Q: The target is a bacterial dTDP-4-dehydrorhamnose 3,5-epimerase.

Target sequence: MIDGLRVLPLVQHCDDRGRVMEILRQDDPHFPGFGQAYFSSIYPGVVKAWHAHQKQTDCISIIHGMAKIAFFDDRPGSPTKGKTHSLVVGEHHRVLIQIPPGVFHGFKAISPEEVLLINLPSEPYDRKNPDEIRRPWNDPSIGFDWETKFR

Starting minibinder: GRRRRRVRAEKVVPAIEEYADPDSPALLRVRAEVIARAYRELRRRYGRLGAGEEIDADIRIRKRDGRLRVIVELEIR

Structure prediction before any mutation:
């Protein structure tokens, strides 16, 4: 497990009209502040990695499809520096994932649907001074294998 | 100590051309079916997760003797 990473179960309520799932409330003890709300998508089989932010906490939930989410900790002084961790989340495993500043993360869509995620970061995106650090998805110094093994 | 809480689901399909790529749409549908079965079984056997518990998931596809075996193993940690 990566230090400071939180994986919080969510409850989806279903009936014959549809479903409702609360994701993040202002009165949640883990609420880090509201910066913005957005969704993004990942086409089947695609990897979007690696991303990190220096200031914002990400609060991410997969609302459609299934994804592998992975993390890499390169923070100076972290007790989990150098470690990777991954989870399979989405329609069948409803969680809110809180990613602390400095932790690299990424996603692979592992279902036939276009994966949809919602993010509620603690900071708004600043187009003039973006709070983003990127590394290649296949960065050998990270060494995380995104591929489904075929044998 | 507590015994390991884990489940395994799998499905075998013929290794046809539609399944040549592990991320092909056809094979992703098979994988999604096996994932769904594994998570249903996990919930049936063990119920809700306790505070701080995680589900570790291992998803594999084995090719052997003209067949593909899609395997999903889940463990509560």
């Amino acid at each position: 497990m990566i230090d400071g990473l939180r994986v919080l179960p969510l409850v989806q309520h279903c009936d014959d009209r549809g479903r409702v799932m609360e994701i993040l409330r202002q009165d949640d003890p883990h609420f880090p502040g509201f910066g913005q709300a957005y969704f993004s998508s990942i086409y089947p089989g695609v990897v979007k990695a690696w991303h990190a932010h220096q200031k914002q906490t990400d609060c991410i939930s997969i609302i459609h499809g299934m994804a592998k989410i992975a993390f890499f900790d390169d923070r100076p002084g972290s007790p989990t520096k150098g470690k990777t961790h991954s989870l399979v989340v989405g329609e069948h495993h409803r969680v809110l994932i809180q990613i602390p500043p400095g932790v690299f993360h990424g996603f692979k869509a592992i279902s036939p649907e276009e994966v949809l995620l919602i993010n509620l970061p603690s900071e708004p995106y600043d187009r003039k001074n973006p709070d983003e650090i990127r590394r290649p998805w296949n960065d050998p110094s990270i060494g995380f294998d995104w591929e489904t093994k075929f044998r | 100590g507590r015994r390991r809480r884990r489940v395994r689901a799998e499905k075998v399909v013929p290794a046809i051309e539609e399944y040549a790529d592990p991320d092909s749409p056809a094979l992703l549908r098979v994988r999604a079916e096996v994932i769904a079965r594994a998570y249903r079984e996990l919930r049936r056997r063990y119920g809700r997760l306790g505070a701080g518990e995680e589900i570790d998931a291992d998803i594999r596809i084995r090719k052997r003797d003209g067949r593909l075996r899609v395997i999903v193993e889940l463990e509560i940690r």

A: Every structure and effect described here comes from a computed prediction of the interface, not from measurement.

Q: Is the I35M variant a stronger or weaker binder than the starting design?

A: Far stronger, by prediction. With Ile35 in its first helix, the binder has no reliable placement on the target, whereas Met35 settles against the target's Met66 and His92. A flexible, unbranched side chain may reach this patch where isoleucine cannot. This variant becomes the incumbent, the design the next step builds on.

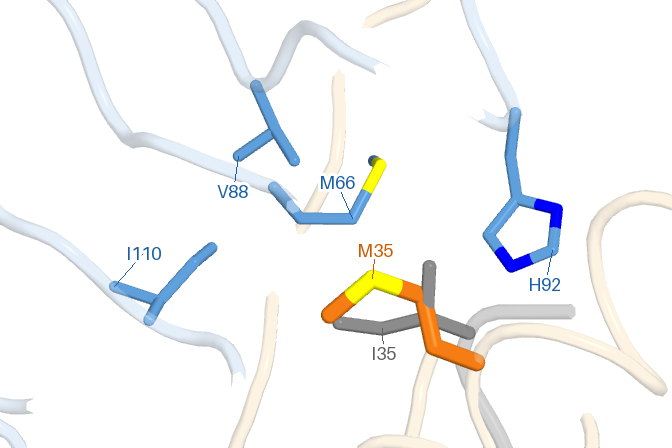
I35M, with the old side chain gray, the new one orange, and target residues Met66, Val88, His92 and Ile110 blue. The close-ups each come from a single predicted structure, whose polar contacts are dashed; some don't hold up in repeat predictions, and the text doesn't count them.

Q: If L28T/I61T/R62V is introduced, what happens to binding?

A: Predicted binding drops sharply, with no dependable pose, so the incumbent stays. The binder's helical Leu28 had rested on target Pro44, Ile110, Ser111 and Pro112. In its second strand, Ile61 lay against target Thr148 and Phe150 and paired backbones with target Arg151, which binder Arg62 also touched. The threonines may be too small and polar for these patches, but no edit is isolated.

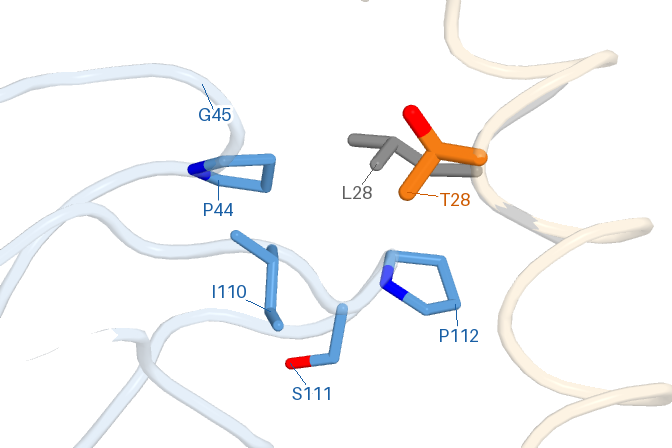
L28T with target Pro44, Gly45, Ile110, Ser111 and Pro112.

Q: Is Y19A/L68E a stronger binder than the incumbent?

A: No, it is predicted to be much weaker and is dropped. The binder's loop residue Tyr19 only grazed target Phe150, while Leu68, in its third strand, packed against that ring. The variant has no clear placement. A charge beside the ring is a plausible cause, though losing the tyrosine could also matter.

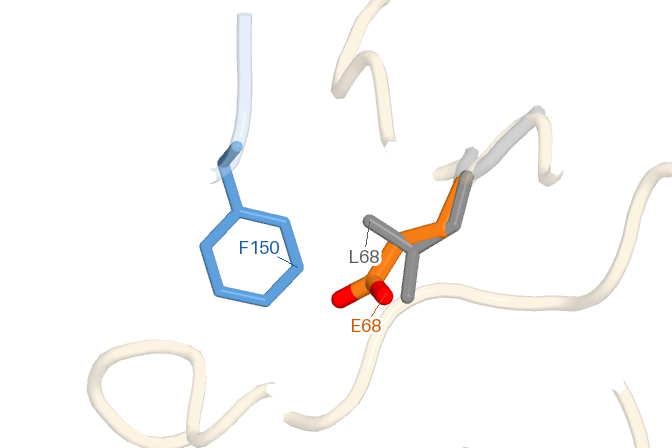
L68E, laid onto the earlier design's pose, with target Phe150.

Q: Would A32H hurt how this binder sticks to the target?

A: No, it is expected to help. Ala32, in the binder's first helix, touched only target Pro112. Histidine keeps that contact and hydrogen-bonds to target Glu91 and His92, apparently bridging to polar groups beyond alanine's reach. Binder Ala36 also comes to rest on target His92. The edit is carried forward.

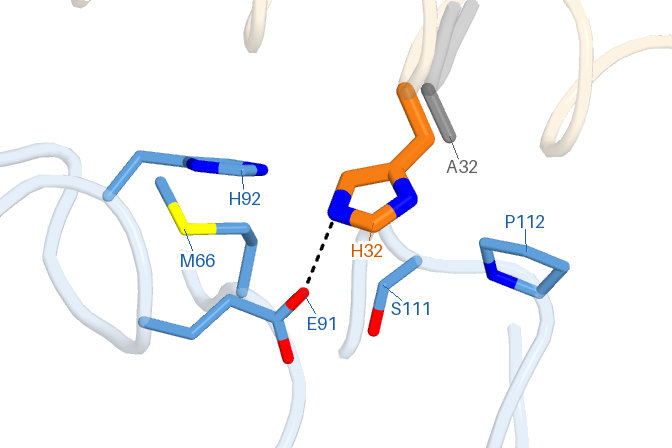
A32H with target Met66, Glu91, His92, Ser111 and Pro112.

Q: Is the R60A/I61L variant a stronger binder?

A: Yes, it is modelled as stronger, and both edits are kept. Binder Leu61 repeats isoleucine's contacts. Binder Arg60 had no consistent partner, while Ala60 brushes target Arg151, and binder Ile59 gains a backbone hydrogen bond to that arginine. Removing a nearby positive charge may help, or leucine may seat the strand better.

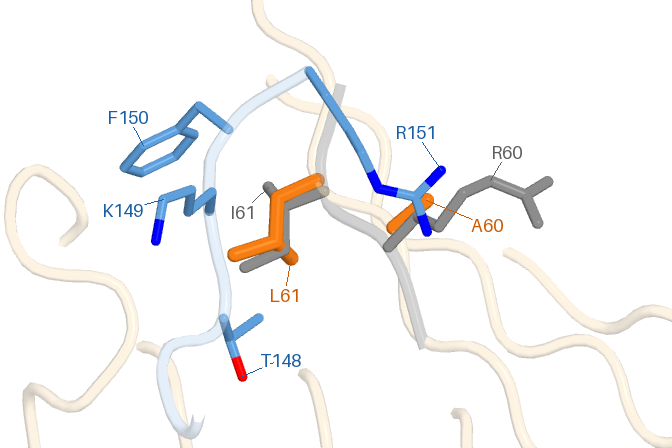
R60A/I61L with target Thr148, Lys149, Phe150 and Arg151.

Q: Is M35F/R62K/L68V stronger or weaker than the incumbent?

A: Much weaker in the prediction, and it is set aside. Binder Met35 had been nestled against target Met66 and Ile110, binder Arg62 skimmed target Arg151, and binder Leu68 met target Phe150. No trustworthy pose remains. A rigid ring may not fit where methionine does, but the other edits could share the blame.

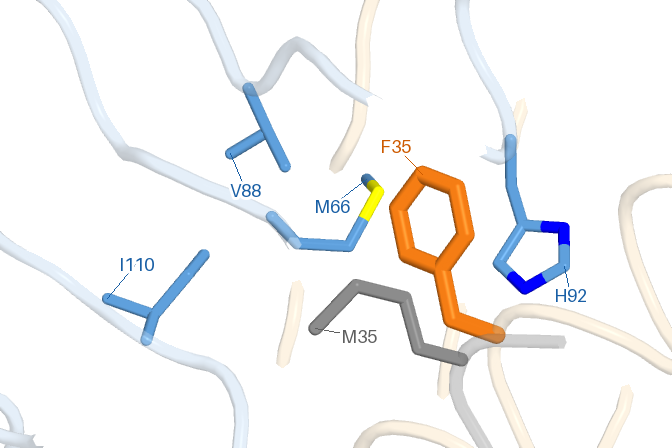
M35F with target Met66, Val88, His92 and Ile110.

Q: What happens to binding with L28R/L61W?

A: Computed binding falls steeply, so neither edit is kept. The binder's leucines had covered the target's Pro44 and Ile110 patch and its Thr148 and Phe150 patch, and the variant finds no settled position. Charge at the first site or bulk at the second could explain it.

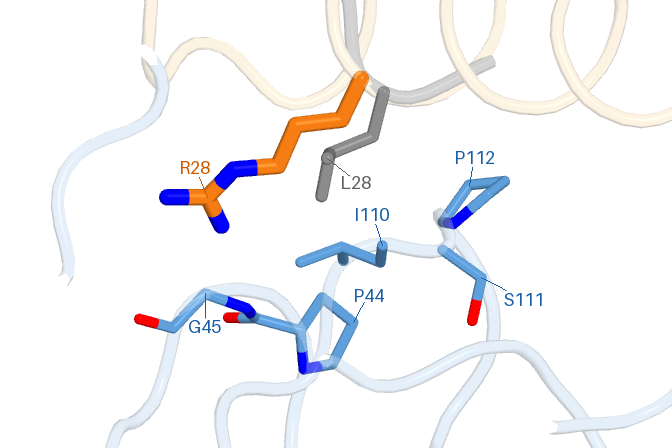
L28R with target Pro44, Gly45, Ile110, Ser111 and Pro112.

Q: Does A15L bind more strongly than the incumbent?

A: No, it is predicted to be equivalent, and the incumbent stays. Neither side chain at this binder loop position makes lasting contact with the target. Binder Arg62 gains a hydrogen bond to the backbone of target Arg151, with no evident benefit.

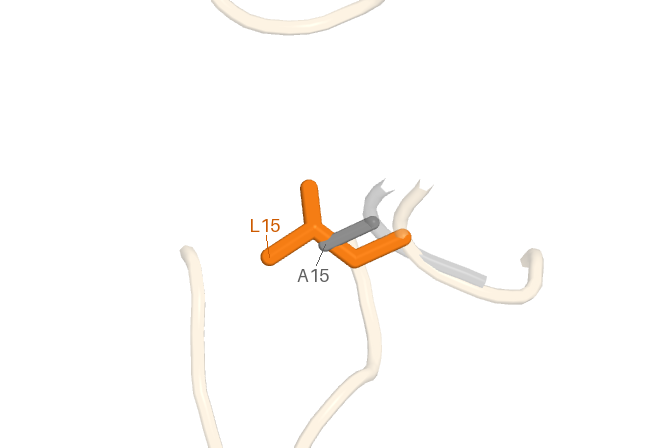
A15L, with no target residue close enough to be drawn.

Q: Would I55N hurt the binder's hold?

A: Yes, it is predicted to hurt badly and is not adopted. Ile55, in the binder's second strand, leans on target His93. Asparagine keeps that contact and adds a hydrogen bond, and binder Leu49 reaches the same histidine, so the contacts don't explain the loss. Isoleucine's nonpolar surface or its preference for strands may be what counts.

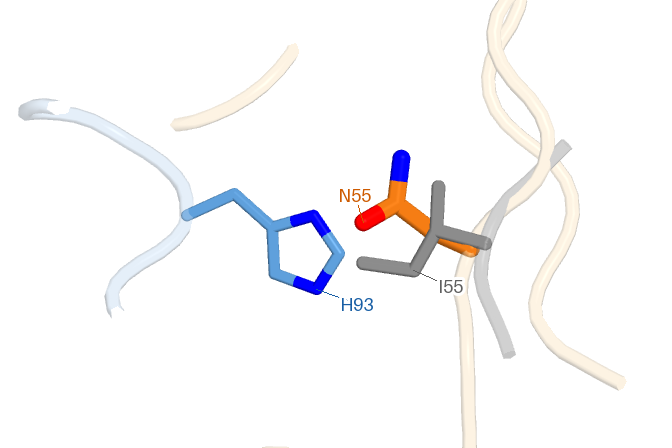
I55N with target His93.

Q: Is Y19L/A57G/A60M a stronger binder?

A: No, it is modelled as far weaker and is discarded. Binder Leu19 grazes target Phe150 as tyrosine did, and binder Met60 lies more fully against target Arg151. However, binder Gly57 loses alanine's contact with target Val88, and binder Asp23 ends up near the like-charged target Glu147. Glycine may loosen the strand, although this step cannot single it out.

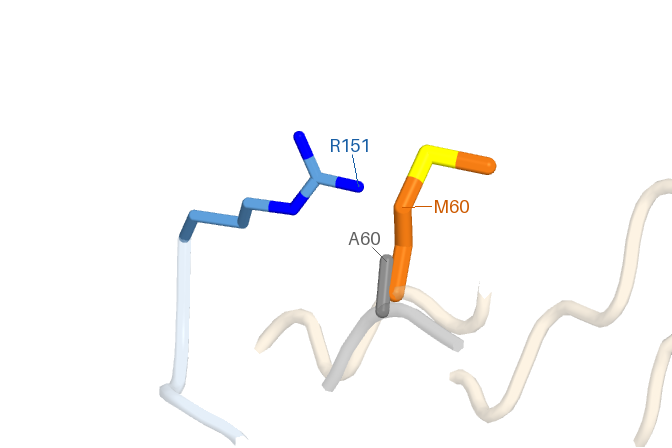
A60M with target Arg151.

Q: Is L68Y stronger or weaker than the incumbent?

A: Weaker, as predicted, so leucine stays. Both side chains meet target Phe150. With tyrosine, binder His32 and Ala60 gain packing on target Ser111 and Arg151, respectively, but binder Pro22 leaves target Phe150 and binder Ile59 loses its backbone bond to target Arg151. The larger ring may displace its neighbours.

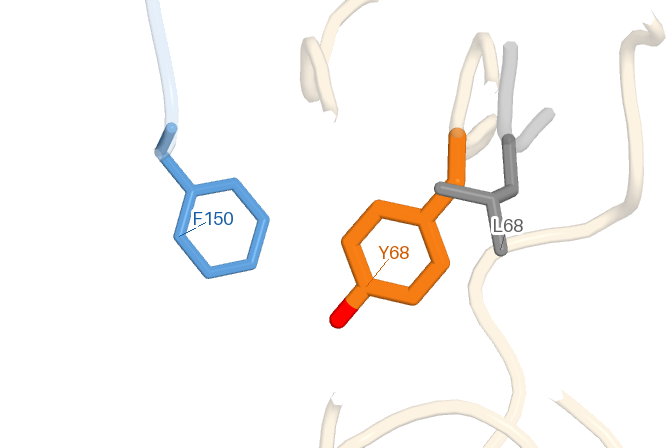
L68Y with target Phe150.

Q: If E17P/R31M/R43Y goes in, what happens to binding?

A: Predicted binding increases, and all three edits join the incumbent. In the binder's helix, Tyr43 hydrogen-bonds to target His93 where arginine had no regular partner, and Met31 keeps arginine's packing on target Thr148 without its hydrogen bond. Binder position 17 stays out of contact.

Binder Leu61 adds a backbone bond with target Lys149, and binder His32 and Ala60 settle onto target Ser111 and Arg151. In exchange, binder Pro22 leaves target Thr148, binder Leu68 leaves target Phe150, and binder Ile59 loses its bond to target Arg151. The new hydrogen bonds may drive the gain, but the credit belongs to the set.

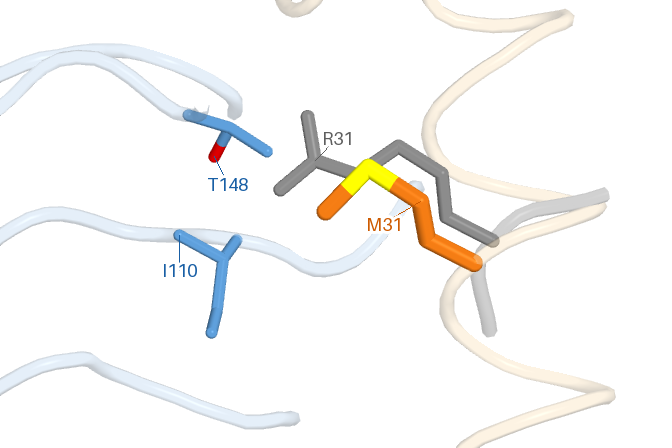
R31M with target Ile110 and Thr148.

Q: Is Y39T a stronger binder than the incumbent?

A: No, it is computed to be far weaker and is rejected. The binder's helical Tyr39 lies across target Met66, His92 and His93 and hydrogen-bonds to the backbone of target Val88. With threonine, no reliable pose emerges. It has a hydroxyl too, but presumably lacks the reach and broad ring this site needs.

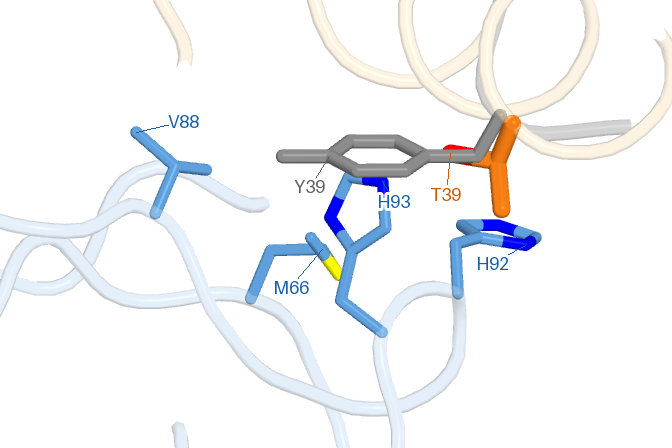
Y39T with target Met66, Val88, His92 and His93.

Q: Would D23E/Y43L/E54D hurt binding?

A: Yes, a large loss is predicted, so the incumbent stands. Binder Glu23 preserves aspartate's contact with target Gly45 and its salt bridge to target Lys108. Binder Leu43, though, loses the bond to target His93. Binder Glu54 had rested on target Met1 and hydrogen-bonded to target His85, whereas the shorter Asp54 only skims those residues and target Val7 and Leu87. Lost reach at either position could be responsible.

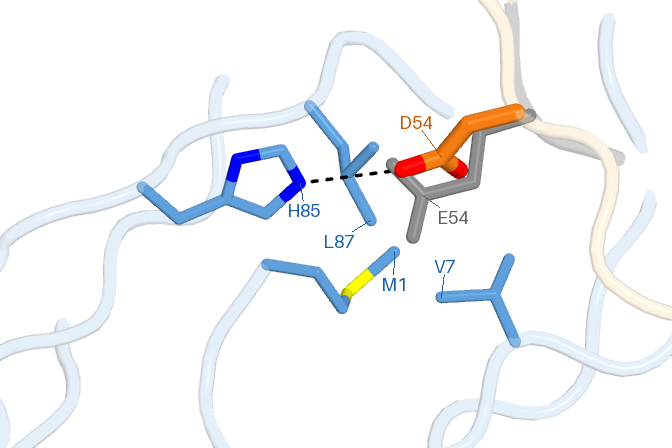
E54D with target Met1, Val7, His85 and Leu87.

Q: Is the Y39A/Y43F variant a stronger binder?

A: No, it is expected to be much weaker and is not kept. Alanine removes the ring that covered target Met66, His92 and His93, phenylalanine lacks the hydroxyl for bonding to target His93, and the pose becomes uncertain. Given Y39T, losing binder Tyr39 may be enough, leaving the cost of Y43F unknown.

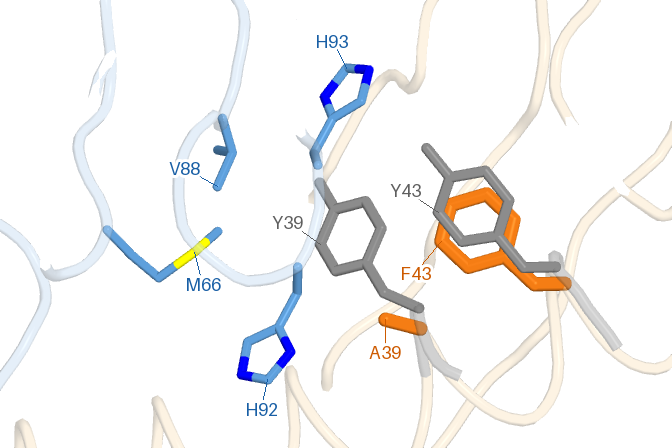
Y39A/Y43F with target Met66, Val88, His92 and His93.

Q: Is A60F/L61V stronger or weaker than the incumbent?

A: Neither, it is predicted to be about on par, and the incumbent remains. Binder Val61 keeps the backbone pairing and touches target Phe150, but no longer target Thr148. Binder Phe60 reaches target Lys149 as well as Arg151. Binder Leu27 and Ile59 gain contact with target Phe150 and Val88, while binder Arg62 loses its bond to target Arg151 and binder Lys63 leaves target Phe150. The gains and losses seem to cancel.

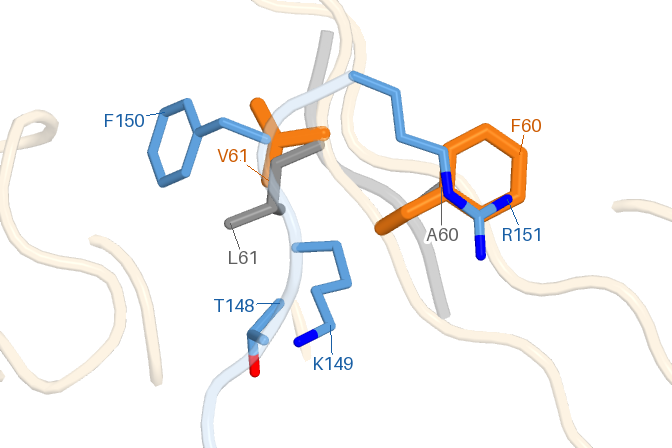
A60F/L61V with target Thr148, Lys149, Phe150 and Arg151.

Q: What happens to binding if I55N is made in the present incumbent?

A: Modelled binding again decreases greatly, so isoleucine stays. Binder Asn55 trades packing on target His93 for a hydrogen bond, binder Tyr43 switches its bond from that histidine to the backbone of target His92, and binder Leu68 regains target Phe150. The same result in both backgrounds suggests that a polar contact cannot replace isoleucine here.

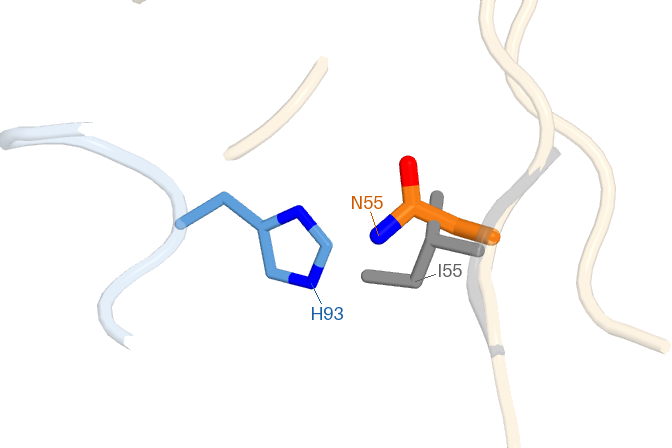
I55N with target His93.

Q: Does A36T bind more strongly than the incumbent?

A: No, it is predicted to be weaker and is left out. Binder Thr36 keeps alanine's packing on target His92 and adds a hydrogen bond to it. Binder Tyr43 gains a bond to that histidine's backbone, and binder Ile59 one to target Arg151. Yet binder His32 loses its bond to target His92 and its contact with target Ser111, and binder Met31 leaves target Thr148. The branched side chain may crowd this face of the helix.

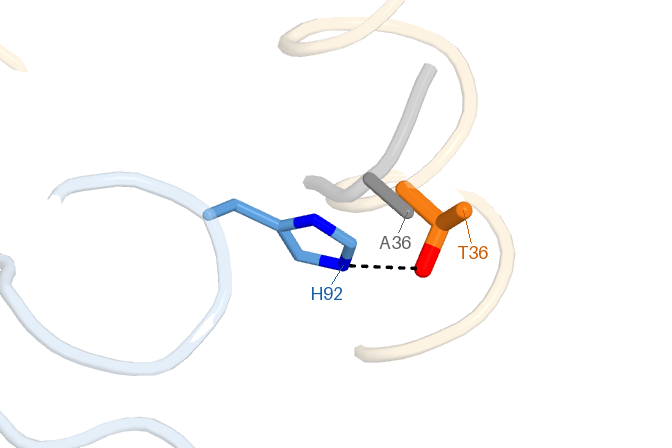
A36T with target His92.

Q: Would P22Y hurt how the binder sticks?

A: Yes, it is predicted to hurt severely, and proline is retained. In the binder's loop, Pro22 sits on target Phe150, and tyrosine additionally reaches target Glu147. However, binder Met31 leaves target Thr148, and binder Tyr43 shifts its bond from target His93 to the backbone of target His92. Proline's rigidity may help position the adjoining helix.

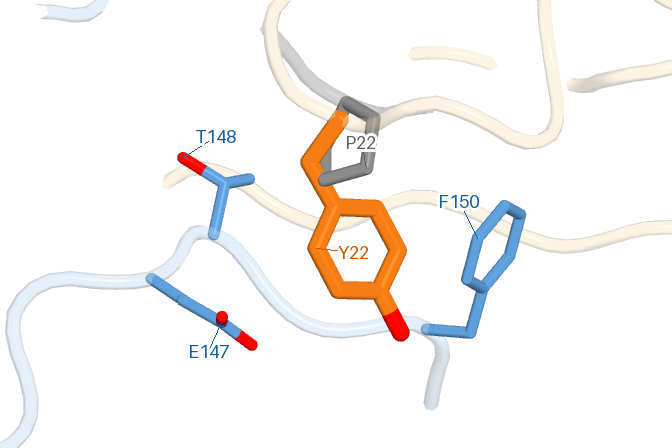
P22Y with target Glu147, Thr148 and Phe150.

Q: Which design comes out best overall?

A: The one carrying E17P/R31M/A32H/I35M/R43Y/R60A/I61L, which has a confidently modelled interface and is predicted to bind far better than the start.

Its sequence: GRRRRRVRAEKVVPAIPEYADPDSPALLRVMHEVMARAYRELYRRYGRLGAGEEIDADIALRKRDGRLRVIVELEIR

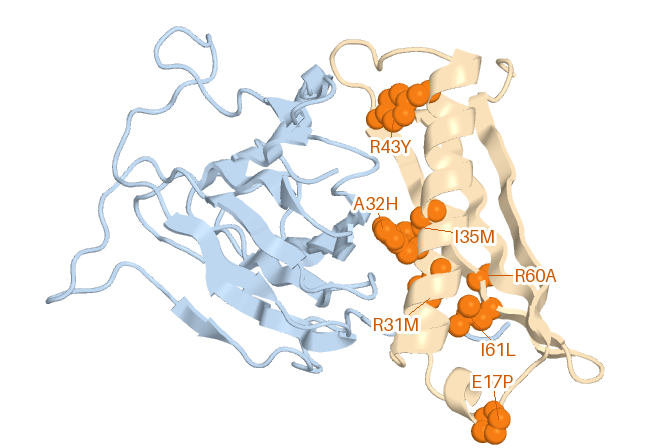
The whole final complex, with the target pale blue, the binder pale orange, and side chains that differ from the start as orange spheres.

Q: What does this target want from a binder?

A: The predictions favor a helix and a strand working together. On the binder's helix, the clearest evidence supports flexible Met35 against target Met66 and Ile110, hydrogen-bonding His32 and small Ala36 beside target His92, and aromatic Tyr39 across target Met66, His92 and His93. Nonpolar Leu28 and the hydroxyl of Tyr43 also appear useful to the binder, though only combined edits support them.

The binder's strand pairs backbones with target Lys149 and Arg151 through position 61, where a medium aliphatic side chain seems to suit target Phe150. That strand does best with hydrophobic Ile55, and probably benefits from Ala57 and the reach of Glu54. In the binder's loop, compact Pro22 is favored, and an acidic residue at 23 meets target Lys108.

The predictions disfavor shrinking binder Tyr39, enlarging Ala36 or Pro22, and putting asparagine at 55. Less certainly, they warn against charge or large rings in place of the binder's aliphatic contacts, and against glycine in its strand. An added hydrogen bond is no assurance of a gain, especially when existing contacts give way to it.